Scientist: How does a small protein grip a surface that mixes charged side chains, greasy patches and exposed backbone? That is the problem posed by this ASCH domain-containing protein from a marine sediment metagenome.

The target is: MTIPNALEQIRFTTRVLGHAAAYRLEKHQVTQTVRSERNSITESILNERVSAGDRLEIVLDSVLVGHAELVSMYAVTWEALGIDDALRGGFDSLDDLESALKRAGYHLKPLNQYELFRIQFTWLEAPAIVI

The starting minibinder is: SPFDLPYEDYVELNVEDAKIYLKMRKLALRIARYYLERGIKISLEEFLSKIHKELEKLGVTNKKLLAYVYHIAKLIYKAFEEAMKYEKSR

Predicted complex (target, then binder):
């Protein structure tokens, strides 16, 4: 029996991404997300419940957008984020990426630092046709 | 000093090294909390030596990881040192 375990998900919201990045996500143009150490997908990867090559569901506003394969995860400092991170995340600029991270509640604090993780993925199918 | 490794503001750690980093940050917080709660003074050097001993136990040799761990440990120490001064001034 292949009773599927619930696939691990990377969950997005339009409120955090903004409309442009959410649109690019729906078009499978987003290949990276930056998450805190406490995010469920980050914990799943750290605990080896998901590894490179494993299948993931990508969800926007609680709606399945498609399936992806995990490529890599690296812990990064906020200062290491650059324009390439923004573009891979579907943003037009580093400022837009940083604004989205703040909307998600990711703030640097001395004793409550949440390490950031660059999570890269690749899509397993073409985007659905949207009316 | 083994604790004066060059630190870069932009650091990338793979999953395995990130797990070690997170463990060491948790340890540093626990050690600092222990001394703060009891009002016991500890020098930065003694604090870092405790962190160093655990890194040796784990066999860590990656200089970037070592530098990053010592950097966060120093920040934790400074924050707890300030907390001790505030409590004494109340």

Colleague: All the structures and effects here are predicted, with no experimental test behind them.

Scientist: What happens to the binder with glutamine in place of Tyr10 and histidine in place of Arg25?

Colleague: That is predicted to be harmful. Arg25 forms salt bridges with target Glu37 and Glu115 and hydrogen-bonds to the target's Gln113 backbone. The shorter, mostly neutral histidine only grazes that glutamine, and the binder shifts. Gln10 still touches target Ala80, so I suspect the lost arginine.

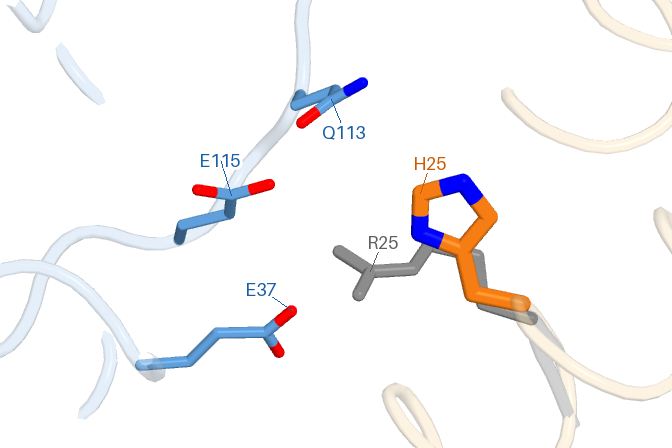
Histidine (orange) in place of Arg25 (gray), with target Glu37, Gln113 and Glu115 in blue. Each close-up shows one of several predicted models, with close polar atoms joined by dashes; the text follows the consensus of the predictions, so the two can differ.

Scientist: And lysine in place of Glu16, with phenylalanine in place of Tyr21?

Colleague: Predicted to be harmless, without gain. Position 16 has no lasting contact either way. Phenylalanine loses tyrosine's hydrogen bond to target Glu115 but still rests against it, suggesting the hydroxyl is dispensable here.

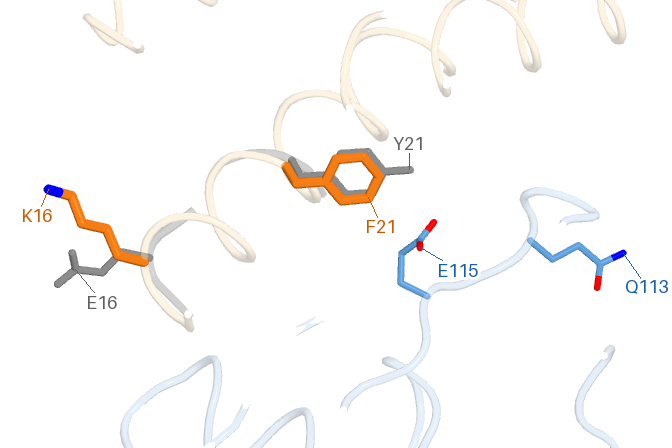
Phenylalanine in place of Tyr21 and lysine in place of Glu16, with target Gln113 and Glu115.

Scientist: What about tyrosine in place of Glu12 and histidine in place of Arg25?

Colleague: This variant is predicted to be very harmful. It removes the side chains that pair with target Arg118, Glu37 and Glu115. That may be the cause, but the binder cannot be placed reliably enough to read new contacts.

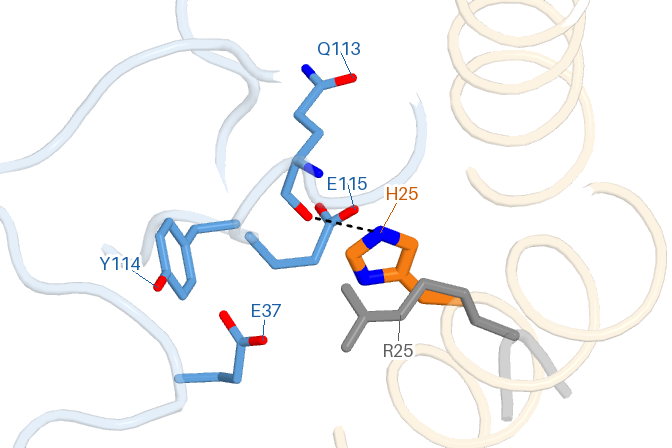
Histidine in place of Arg25, with target Glu37, Gln113, Tyr114 and Glu115.

Scientist: Methionine in place of Leu13 and lysine in place of Tyr68?

Colleague: They are predicted to be harmless, and the start remains our working design. Position 13 bonds to target Ala75 backbone to backbone, which methionine preserves while adding packing. Lys68 gives up tyrosine's contact with target Thr77 and its hydrogen bond to target Glu115. Gains and losses may offset each other.

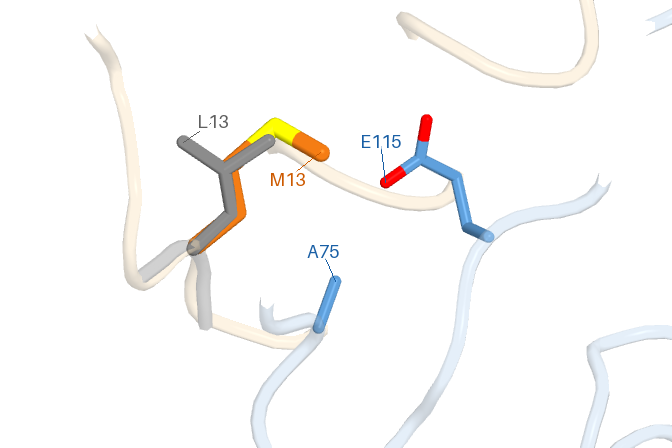
Methionine in place of Leu13, with target Ala75 and Glu115.

Scientist: How about aspartate in place of Glu8 and proline in place of Asp9?

Colleague: The pair is predicted to be helpful, and both enter the working design. Position 8 still has no stable partner. Proline keeps the backbone hydrogen bond to target Thr77 and now lies against target Glu79. Removing a negative charge beside that glutamate plausibly helps.

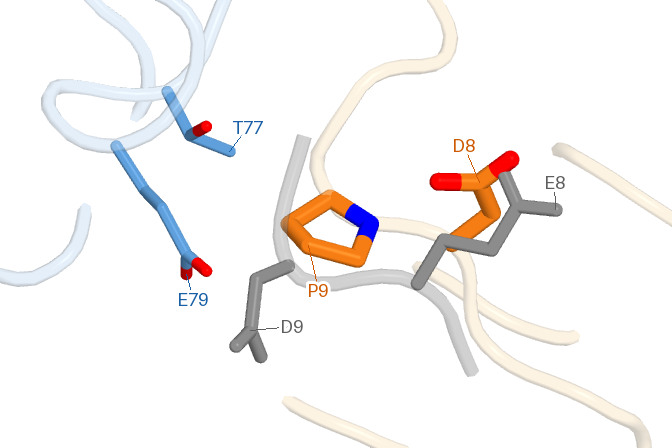
Proline in place of Asp9 and aspartate in place of Glu8, with target Thr77 and Glu79.

Scientist: Tryptophan in place of Glu12 and isoleucine in place of Arg25?

Colleague: Those are predicted to be severely harmful, and no trustworthy bound arrangement emerges. Neither hydrophobic side chain can recreate the salt bridges to target Arg118 and Glu37, a likely reason.

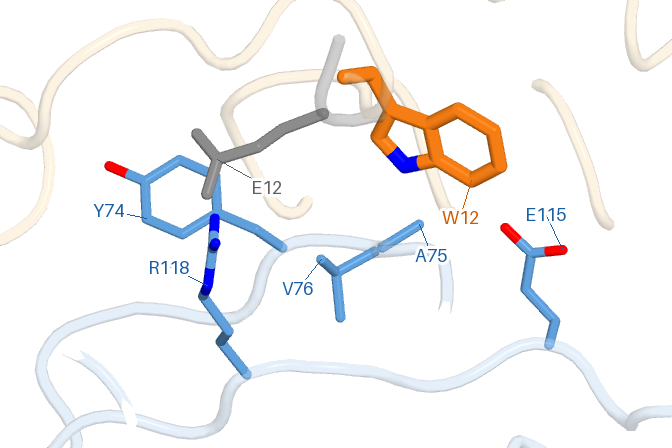
Tryptophan in place of Glu12, with target Tyr74, Val76 and Arg118.

Scientist: What of alanine in place of Tyr10 and leucine in place of Glu12?

Colleague: That too is predicted to be very harmful, leaving the binder's position uncertain. Alanine removes the ring lying against target Glu79 and Ala80, while leucine offers no charge to target Arg118. Either loss could contribute.

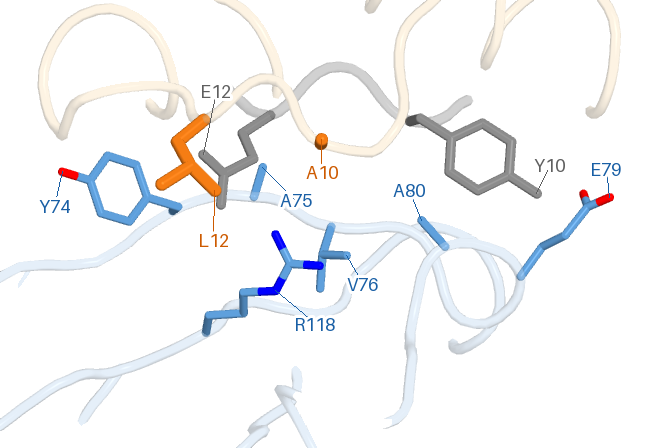
Leucine in place of Glu12 and alanine in place of Tyr10, with target Glu79, Ala80 and Arg118.

Scientist: And asparagine in place of Pro9, with lysine in place of Tyr10?

Colleague: These swaps are predicted to be helpful, so the working design takes both. The positions keep their contacts with target Thr77, Glu79 and Ala80, while binder Val11 gains backbone hydrogen bonding to that threonine. Lysine may suit the nearby acid, though no salt bridge appears.

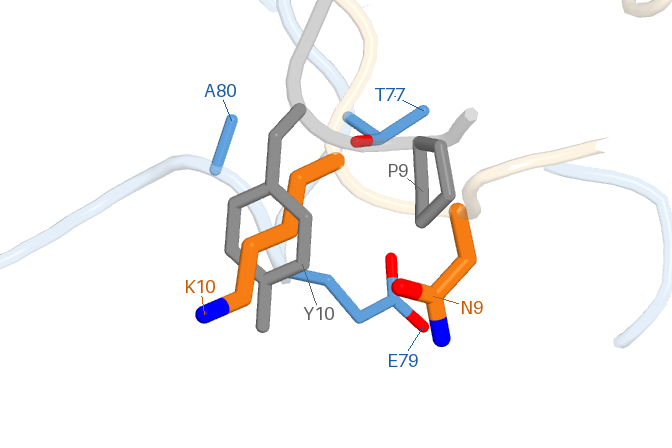
Asparagine in place of Pro9 and lysine in place of Tyr10, with target Thr77, Glu79 and Ala80.

Scientist: Aspartate in place of Leu13 and histidine in place of Arg25?

Colleague: Predicted to be strongly harmful, with no dependable picture of the complex. The arginine that paired with target Glu37 and Glu115 is gone, and aspartate may be costly to bury beside the target's strand at Ala75.

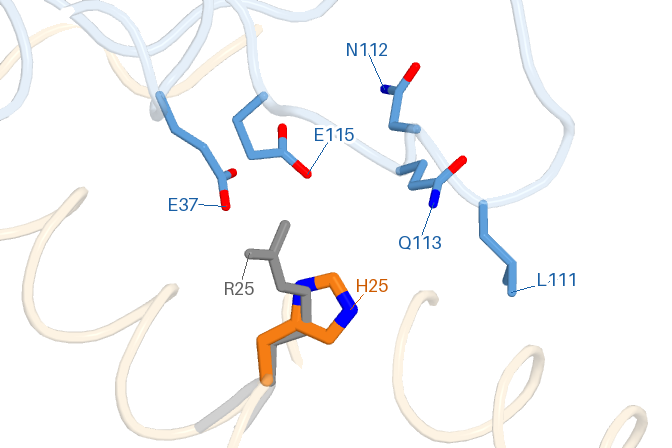
Histidine in place of Arg25, overlaid on the earlier design's pose, with target Glu37, Gln113 and Glu115.

Scientist: What about threonine in place of Glu12 and methionine in place of Leu75?

Colleague: The variant is predicted to be harmless, but is not kept. Threonine loses the salt bridge to target Arg118 yet nestles against target Tyr74 and Val76, so that bridge seems not to be essential. Binder position 75 only brushes the target either way.

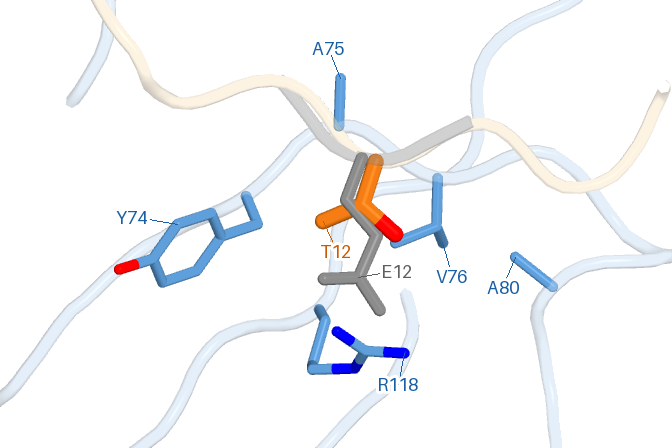
Threonine in place of Glu12, with target Tyr74, Val76 and Arg118.

Scientist: Glutamine in place of Val15 and isoleucine in place of Tyr68?

Colleague: Together they are predicted to be helpful, and they join the working design. In the first helix, position 15 trades contact with target Met73 for a hydrogen bond to the target's Ile45 backbone. In the third, position 68 leaves target Thr77 and Glu115 for target Tyr114. The binder shifts, and its Asp8 and Val11 gain backbone hydrogen bonds to that tyrosine. The benefit may come from this whole rearrangement.

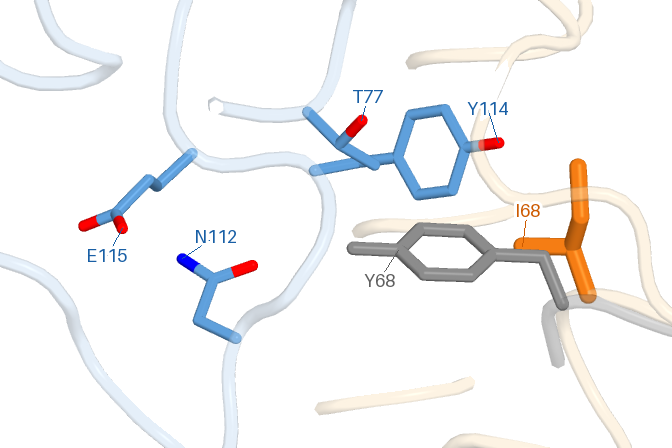
Isoleucine in place of Tyr68, with target Thr77, Tyr114 and Glu115.

Scientist: How about arginine in place of Glu12 and methionine in place of Leu22?

Colleague: That is predicted to be very harmful, and the binder finds no convincing placement. Arginine would face target Arg118 with a like charge where glutamate formed a salt bridge. Repulsion seems likely, though replacing the leucine against target Glu37 may also matter.

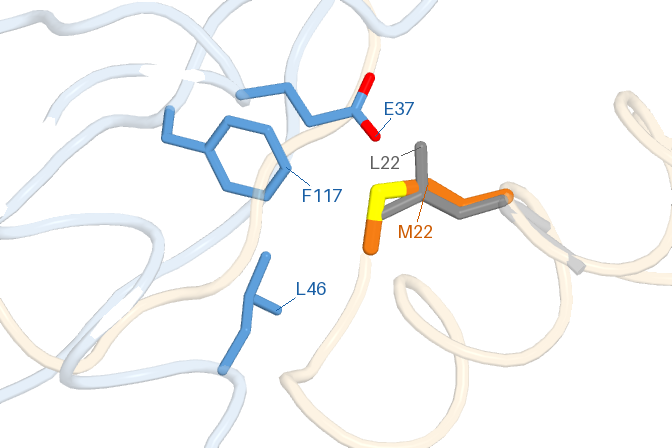
Methionine in place of Leu22, overlaid on the earlier design's pose, with target Glu37, Leu46 and Phe117.

Scientist: Alanine in place of both Tyr21 and Leu75?

Colleague: The combination is predicted to be harmful. Tyr21 now hydrogen-bonds to target Asn112 and the backbone of target Gln113 and Tyr114, and alanine keeps none of this. Position 75 moves from target Gln113 to target Leu111. Losing the tyrosine's network is probably the larger cost.

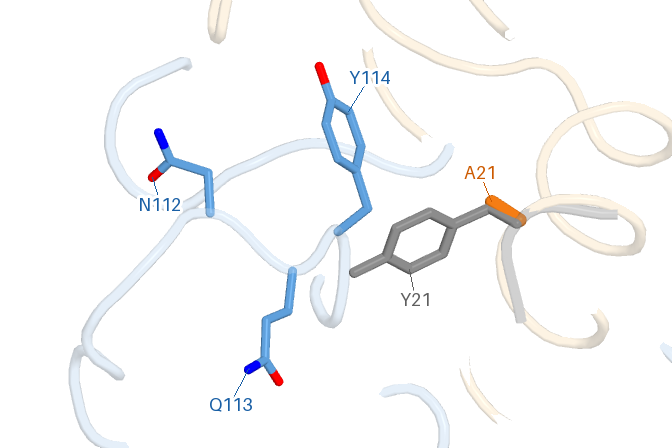
Alanine in place of Tyr21, with target Asn112, Gln113 and Tyr114.

Scientist: And histidine in place of Glu12, with methionine in place of Leu13?

Colleague: Predicted to be severely harmful. Histidine reduces the salt bridge with target Arg118 to a hydrogen bond. Methionine holds target Ala75 but loses leucine's contact with target Tyr114, as binder Asp8 and Val11 lose their bonds to it. Methionine was tolerated before the binder shifted, but that does not clear it here.

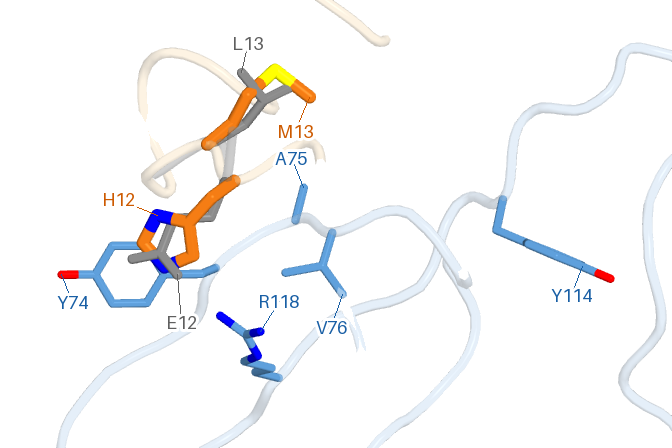
Histidine in place of Glu12 and methionine in place of Leu13, with target Ala75, Tyr114 and Arg118.

Scientist: Leucine in place of Tyr7 and phenylalanine in place of Lys19?

Colleague: They are predicted to be harmful. Lys19 pairs with target Glu48 and hydrogen-bonds to the target's Leu46 backbone, whereas phenylalanine can do neither and merely skims that leucine. Position 7 also leaves target Tyr114 for target Asn112, so the cost may be shared.

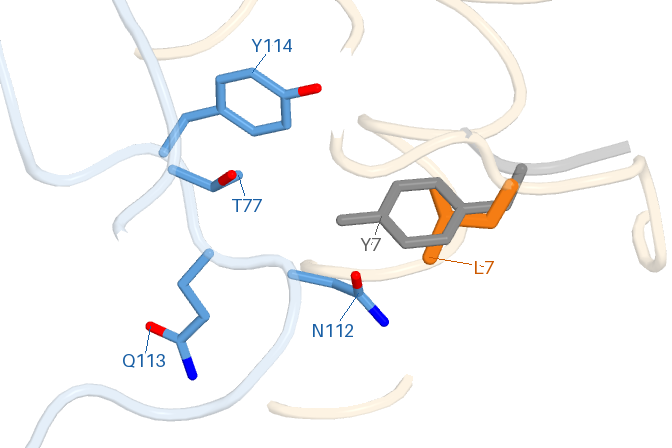
Leucine in place of Tyr7, with target Asn112 and Tyr114.

Scientist: What about tyrosine in place of Leu22 and leucine in place of Ile72?

Colleague: That is predicted to be harmless, and the working design stays. Tyrosine keeps contact with target Glu37, reaches target Phe117, and hydrogen-bonds to the target's Asn112 and Tyr114 backbone. Position 72 stays against target Leu111. The contacts don't explain the lack of gain.

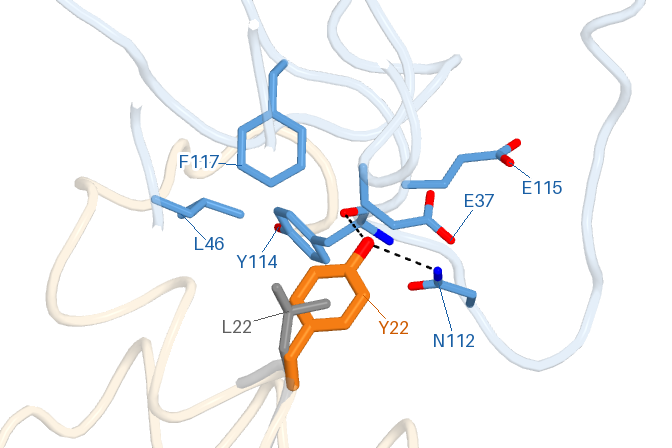
Tyrosine in place of Leu22, with target Glu37, Asn112, Tyr114 and Phe117.

Scientist: Which design comes out best?

Colleague: The one carrying Asp8, Asn9, Lys10, Gln15 and Ile68, predicted to be far better than the start, with a confidently modelled interface: SPFDLPYDNKVELNQEDAKIYLKMRKLALRIARYYLERGIKISLEEFLSKIHKELEKLGVTNKKLLAIVYHIAKLIYKAFEEAMKYEKSR

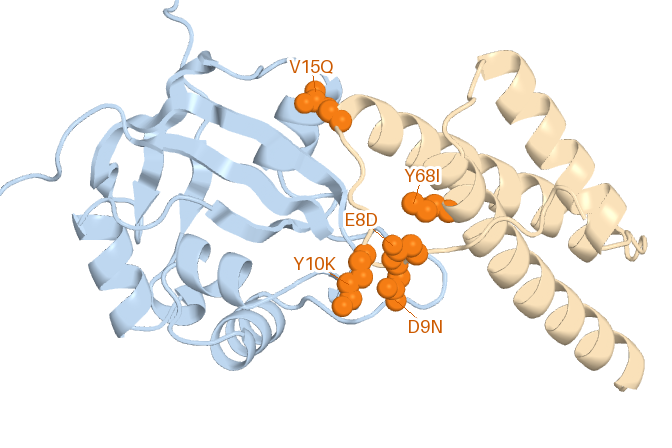
The final complex, with the target pale blue, the binder pale orange and side chains that differ from the start as orange spheres.

Scientist: So what does this target want from a binder?

Colleague: The predictions favor a loop that makes backbone hydrogen bonds with target Ala75, Thr77 and Tyr114, carrying a neutral residue at 9, lysine at 10, glutamate at 12 facing target Arg118, and leucine at 13. On the first helix, they favor hydrogen-bond donors that reach the target's backbone: Gln15, Lys19, Tyr21 and Arg25. On the third, they favor aliphatic side chains at 68 and 72, against target Tyr114 and Leu111.

They disfavor variants that replace binder Arg25, strip the ring from 21, put phenylalanine at 19 or put aspartate at 13. At 12, threonine is tolerated, while aromatic residues, leucine and arginine appear only in much poorer variants. Since the swaps all come in pairs, each preference for a single position remains an inference.